# Shaping a minibinder for myosin light chain 1/3

Our target is myosin light chain 1/3, skeletal muscle isoform, from Aspidochirotida.

Target sequence: MSSKKTAPPRELTPEEVEEYKDSFLLFDTKGDNKVQGDMIGSIIRALGFNPTQALVKNVAGDKLDQFVRVTWEEFFPMLQTAREAKREGKEGTVDDFYECFKVFDKEDNGQVNAGEMTHVLCTLAERLEEGELEPLMTPHIDPNGNLRYEEFIKHIMTDPLEMI

Starting binder: GPLTPAEQAAWRAFTRDIKELQRRAGDPPADRDAYMRQVMAIFERHLANPDFPERRRTASRAFLRRYREVYMDPKFRRR

Backbone model:
Amino acid sequence: MSSKKTAPPRELTPEEVEEYKDSFLLFDTKGDNKVQGDMIGSIIRALGFNPTQALVKNVAGDKLDQFVRVTWEEFFPMLQTAREAKREGKEGTVDDFYECFKVFDKEDNGQVNAGEMTHVLCTLAERLEEGELEPLMTPHIDPNGNLRYEEFIKHIMTDPLEMI
Amino acid sequence: GPLTPAEQAAWRAFTRDIKELQRRAGDPPADRDAYMRQVMAIFERHLANPDFPERRRTASRAFLRRYREVYMDPKFRRR
Repeated sequence: MSSKKTAPPRELTPEEVEEYKDSFLLFDTKGDNKVQGDMIGSIIRALGFNPTQALVKNVAGDKLDQFVRVTWEEFFPMLQTAREAKREGKEGTVDDFYECFKVFDKEDNGQVNAGEMTHVLCTLAERLEEGELEPLMTPHIDPNGNLRYEEFIKHIMTDPLEMI
Repeated sequence: GPLTPAEQAAWRAFTRDIKELQRRAGDPPADRDAYMRQVMAIFERHLANPDFPERRRTASRAFLRRYREVYMDPKFRRR
């Protein structure tokens, strides 16, 4: 059952490695085939992983710095550690996101007050700015100011690259 | 995935404090700003607990940022 589509494979084909490398190089704003070190976490997440900030700090060490240029060869082992964490069930998941909403669902009816939830999520997500969150939530808020969070979570978590 | 026993206990303590506050504050709270300050104080206390589940701290941030970077960034939405 290791062939189930919920876990990343242990081994990468050469084609998969090149695809990751191509995506990494999209973050090279200087054209030197390197990326800014403070972008390491964002790049890993853009590649489809959800490492904790503690993991990012651990794998990147002193390279987690806007003044450091990081090569693919330095980055790839960091990505592999994040992939292992996903395989081991250690990254944040949709269930963790759902459990955050459930705490504030006073009536246990799948709804939360949207304004209250904005403040809560900004705090849990290490002070995301409300300006970043509001546009994502607004389409899912009903006329009473309530967010149906199961539908919101499904919308966000349905393959965001669901190209067909 | 499941939390460790220590993480689960920390989450339950956090949940209990929030539910207690909700019960005391009423619905809707008479003073919404004071209610939210008390919610944030509960967060501060529990986020200082080393057993607080780190992945619940970051889950929404990671997913919302990924959604924004892929779907809400004007560079990607123009496709």

Every structure and outcome here is computed, and none is measured in an experiment.

## Step 1: R61E

We begin in the binder's third helix, where Arg61 rests against the target's Ala125 and forms a salt bridge with its Glu126. The swap R61E reverses the charge.

With this variant, binding is expected to decrease relative to the starting design, which remains our template, the best design so far. The variant has no reliable bound pose, so we cannot read off new contacts. A likely reason is repulsion from a second negative charge beside Glu126.

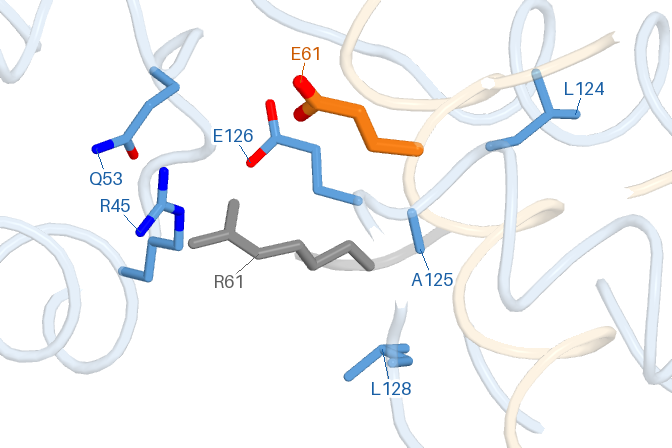
R61E overlaid on the earlier design's pose near target Ala125 and Glu126, with the old side chain gray, the new one orange and target residues blue. Only one of the repeated predictions is pictured each time, with dashes for its possible hydrogen bonds; the text goes by what most predictions agree on, which may be fewer bonds.

## Step 2: F63I

Further along that helix, Phe63 sits against the target's Thr93, Ile156 and Met157. F63I trades its aromatic ring for a smaller, branched hydrocarbon.

Here is the prediction for F63I: binding is sharply down, so we keep the template. No convincing complex emerges. Isoleucine is still hydrophobic, which suggests that this site needs the size and flat shape of the ring.

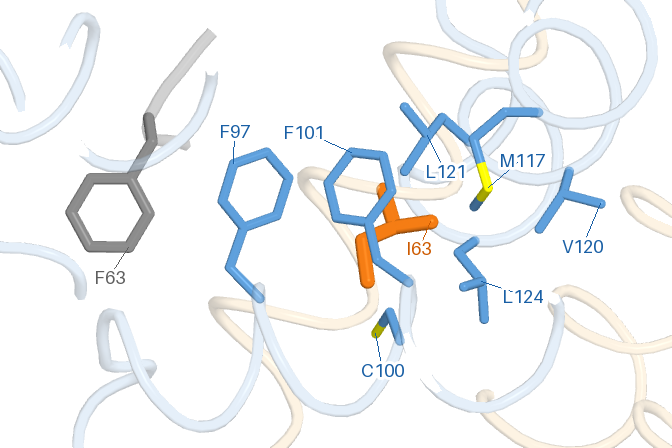
F63I overlaid on the earlier design's pose, with target Phe97, Cys100 and Phe101.

## Step 3: Y71F

Near the end of the third helix, Tyr71 leans on the target's Pro160. Y71F keeps the ring and removes the hydroxyl.

The Y71F variant looks like a worse binder in the prediction, and we set it aside. Its placement on the target is uncertain. Phenylalanine should also be able to stack on proline, so the known contact does not explain the loss.

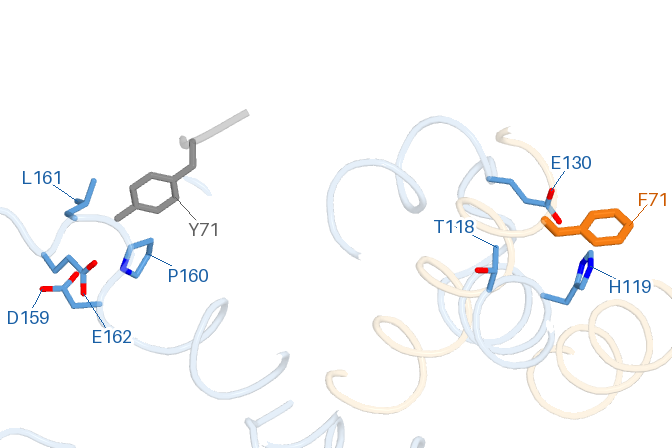
Y71F overlaid on the earlier design's pose, near target Asp159, Pro160 and Leu161.

## Step 4: Q22R

Now turn to the binder's first helix, where Gln22 lies against Lys106 in a target loop. Q22R brings in a longer, positively charged side chain.

Following Q22R, the complex is predicted to be less stable, and the template stands. We get no dependable geometry, but a neutral amide plausibly sits beside that lysine more comfortably than another positive charge does.

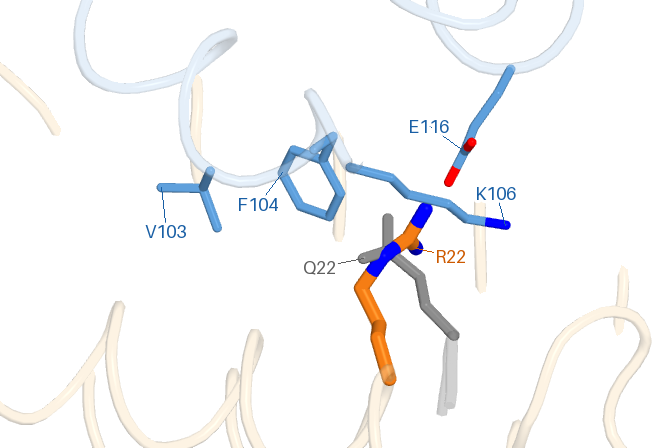
Q22R with target Val103, Phe104 and Lys106.

## Step 5: D27K

In the binder loop that follows, Asp27 lies close to the target's Glu107, negative beside negative. D27K makes the binder's side positive.

By the prediction, D27K probably impairs binding severely, so Asp27 stays. The variant cannot be placed with confidence. Notice that Glu107 follows Lys106 in the target, so the swap may simply trade one repulsion for a more costly one.

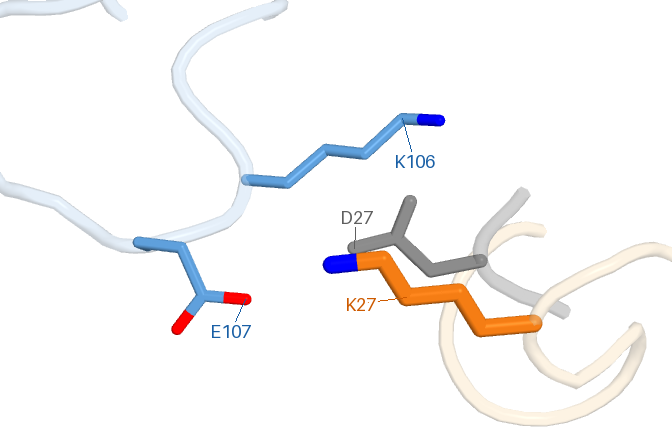
D27K with target Lys106 and Glu107.

## Step 6: E54D

Early in the third helix, the binder's Glu54 touches the target's Thr52. E54D preserves the charge and shortens the side chain by one carbon.

In the E54D variant, the binder's predicted hold on the target is weaker, and we drop the swap. The bound arrangement is unresolved. Aspartate may fall short of Thr52, and it is generally less at home in a helix than glutamate.

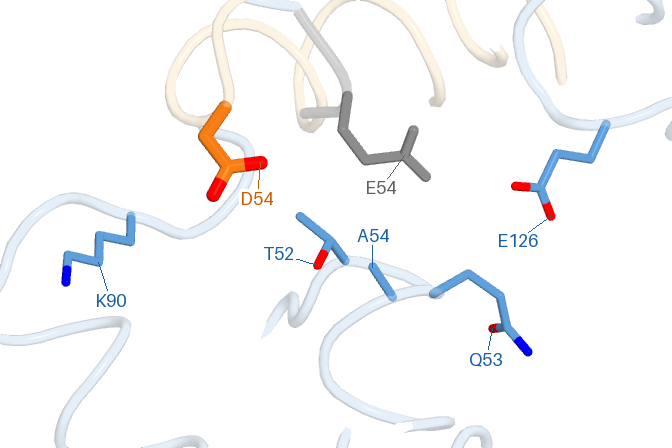
E54D overlaid on the earlier design's pose, near target Thr52, Gln53 and Lys90.

## Step 7: K19Y

Back in the first helix, Lys19 makes a hydrogen bond to the backbone of the target's Val103. K19Y replaces this flexible, charged chain with a bulky aromatic one.

Once tyrosine is in place, binding is expected to decrease greatly, so the template is unchanged. There is no trustworthy pose to inspect. Presumably the rigid ring cannot deliver a hydrogen bond donor to the backbone the way lysine can.

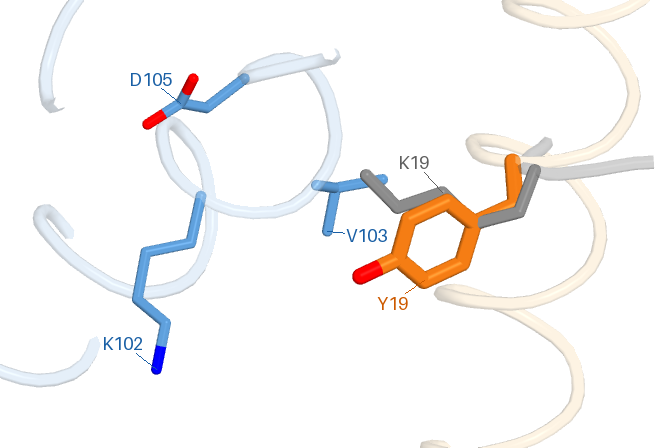
K19Y overlaid on the earlier design's pose, beside target Lys102, Val103 and Asp105.

## Step 8: R56H

Arg56, in the binder's third helix, lies against the target's Asp96 and Glu99 and forms a salt bridge with Asp96. R56H substitutes a shorter, mostly neutral side chain.

The computed call for R56H is that binding is down, and we keep arginine. The model settles on no clear binding mode. Histidine probably lacks both the reach and the steady positive charge that this acidic patch favors.

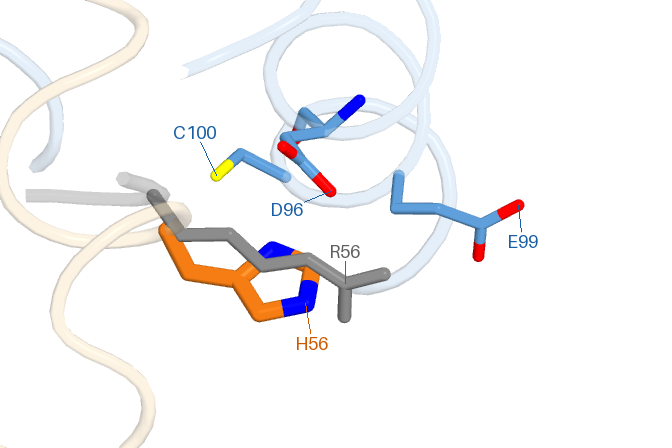
R56H with target Asp96, Glu99 and Cys100.

## Step 9: F63K

We return to the binder's Phe63 and its target neighbors Thr93, Ile156 and Met157. F63K puts a flexible chain with a charged tip there.

This variant looks like a far worse binder in the prediction, and it is not carried forward. Its docking is uncertain. Lysine gives up the ring, as isoleucine does, and probably also pays for bringing a charge into largely nonpolar surroundings.

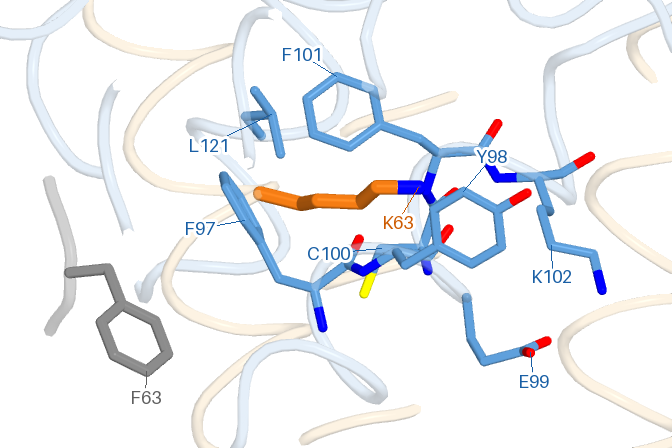
F63K overlaid on the earlier design's pose, with target Phe97, Cys100, Phe101 and Leu121.

## Step 10: Q22E

Consider again the binder's Gln22, resting on the target's Lys106. Q22E keeps nearly the same shape and adds a negative charge.

Following Q22E, the modelled complex is less stable, so glutamine stays. No reliable pose shows whether a salt bridge forms. Both charges now fare worse here, which points toward the neutral amide itself being useful, perhaps as a hydrogen bond partner for the target's backbone.

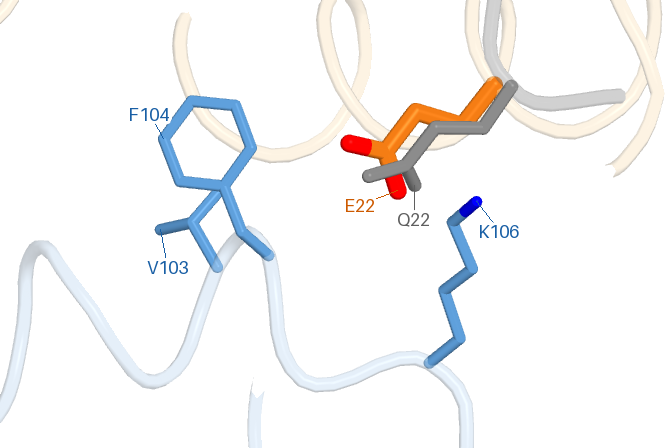
Q22E with target Val103, Phe104 and Lys106.

## Step 11: S60P

In the third helix, the binder's small, polar Ser60 touches the target's Phe97. S60P introduces a nonpolar ring that also restricts the backbone.

S60P probably improves binding, according to the prediction, and this variant becomes the template. Pro60 keeps the contact with Phe97 and adds the target's Cys100 and Leu121. Proline often disrupts helices, but here its compact ring seems to fill a hydrophobic hollow well enough to outweigh any such cost.

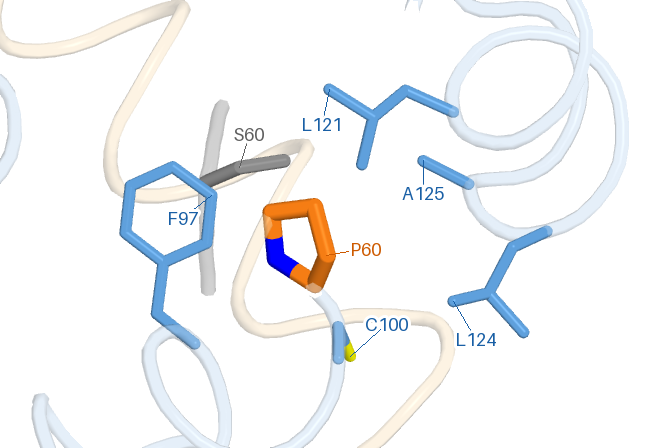
S60P with target Phe97, Cys100 and Leu121.

## Step 12: R61Q

Next door, in the template carrying Pro60, the binder's Arg61 still forms its salt bridge with the target's Glu126. R61Q replaces the charge with a shorter, neutral amide.

In the R61Q variant, the predicted hold on the target is much stronger, so we adopt it alongside S60P. Gln61 makes a hydrogen bond to the backbone of the target's Leu121 and lies against its Arg127. Elsewhere, the binder's Arg66 gains a hydrogen bond to the backbone of target Arg45, and the binder's Tyr71 shifts from target Met163 to Leu161.

So the salt bridge is dispensable. Glutamine can probably tuck in and donate a hydrogen bond to the backbone, which the similarly sized glutamate of step 1 cannot do.

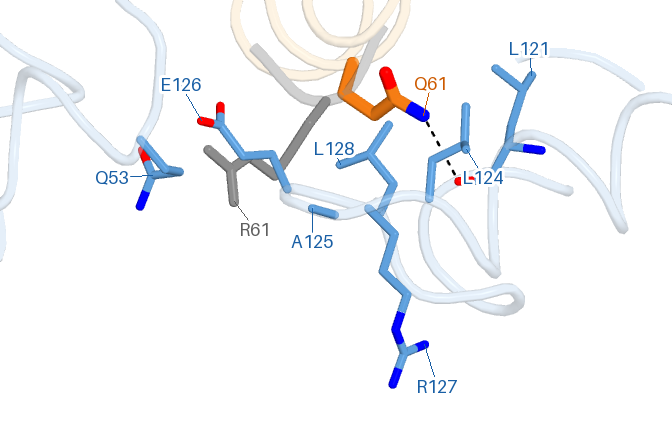
R61Q with target Leu121, Glu126 and Arg127.

## Step 13: F63M

In this template, the binder's Phe63 nestles among the target's Asn50, Gly92, Thr93, Val94, Phe97 and Met157. F63M offers them a flexible, nonpolar chain.

With methionine here, binding is expected to decrease steeply, and Phe63 remains. The prediction yields no credible pose. Isoleucine, lysine and methionine all fare far worse than phenylalanine, so the pocket seems to need a broad, rigid ring.

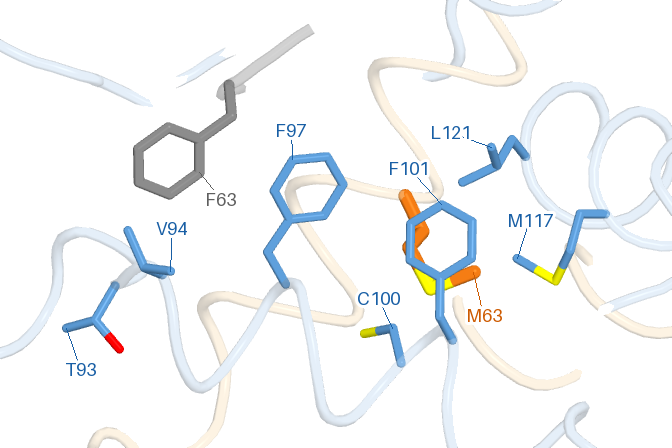
F63M overlaid on the earlier design's pose, with target Thr93, Val94 and Phe97.

## Step 14: P60T

The binder's Pro60 fits against the target's Phe97, Cys100 and Leu121. P60T replaces it with a branched side chain bearing a hydroxyl.

The predicted verdict on P60T is that binding is far down, and we retain proline. The variant's position on the target is unclear. Like serine, threonine brings a polar group to a hydrophobic spot, and it may also lose a backbone shape that proline enforces.

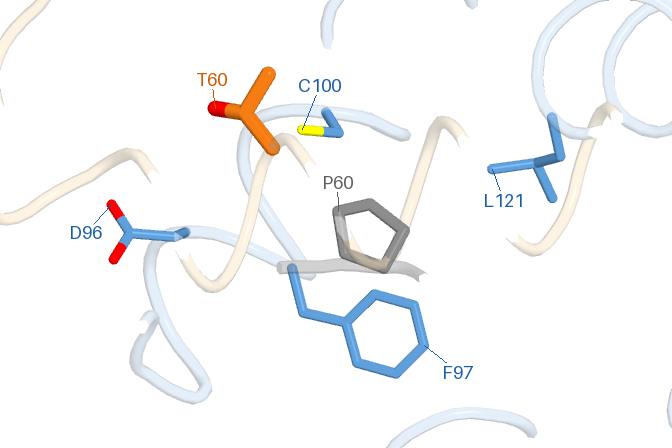
P60T with target Phe97, Cys100 and Leu121.

## Step 15: R68N

Later in the third helix, the binder's Arg68 lies against the target's Glu132 and forms a salt bridge with it. R68N substitutes a short, neutral amide.

The R68N variant looks like a far better binder in the prediction, and it becomes the template. Asn68 keeps Glu132 as a partner through a hydrogen bond. Elsewhere, the binder's Met40 gains contact with target His119 and Leu124, and its Arg55 with target Lys90. Some packing is lost: binder Trp11 with target Glu99, binder Arg55 with target Asp96, and binder Thr58 with target Thr52.

The shorter side chain may let the helices settle more favorably, although the local contact alone does not explain so large a gain.

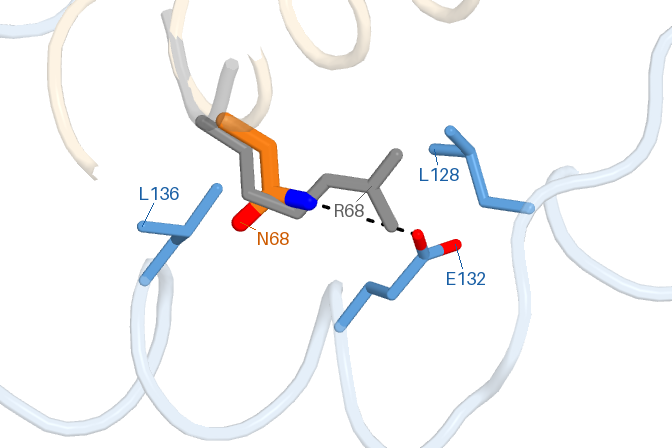
R68N with target Leu128, Glu132 and Leu136.

## What this target wants from a binder

The best design carries S60P, R61Q and R68N. It has a confidently modelled interface and is predicted to bind far better than the starting design.

Final binder: GPLTPAEQAAWRAFTRDIKELQRRAGDPPADRDAYMRQVMAIFERHLANPDFPERRRTAPQAFLRRYNEVYMDPKFRRR

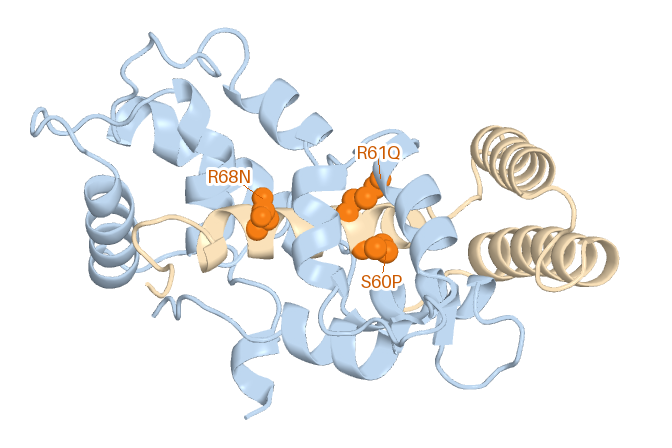
The whole final complex, with the target pale blue, the binder pale orange and side chains that differ from the start as orange spheres.

The predictions favor a hydrophobic center on the binder's third helix, with an aromatic ring at position 63 and a compact proline at 60, both against the target's Phe97. The binder's Leu64 and Tyr67 extend that surface, while its Trp11, Phe14, Ile18, Val39, Met40 and Phe43 cover the target around Val103, Phe104 and Val120. These supporting residues are not varied here, so their importance is inferred from contacts alone.

Around that center, the predictions favor neutral amides on the binder: Gln61 and Gln22 for hydrogen bonds to the target's backbone, and Asn68 for its Glu132. Charges suit particular places. In the final model, the binder's Arg56 pairs with target Asp96, its Asp27 pairs with target Lys106, and its Lys19 reaches the backbone of target Val103 and Asp105.

The predictions argue against losing the ring at binder position 63, placing a hydroxyl at 60, charging 22, or reversing the charge at 27 or 61. Tyrosine at 19 and histidine at 56 are also disfavored, as are the seemingly mild E54D and Y71F. On this target, fit and backbone hydrogen bonds appear to be a better guide than simply pairing opposite charges.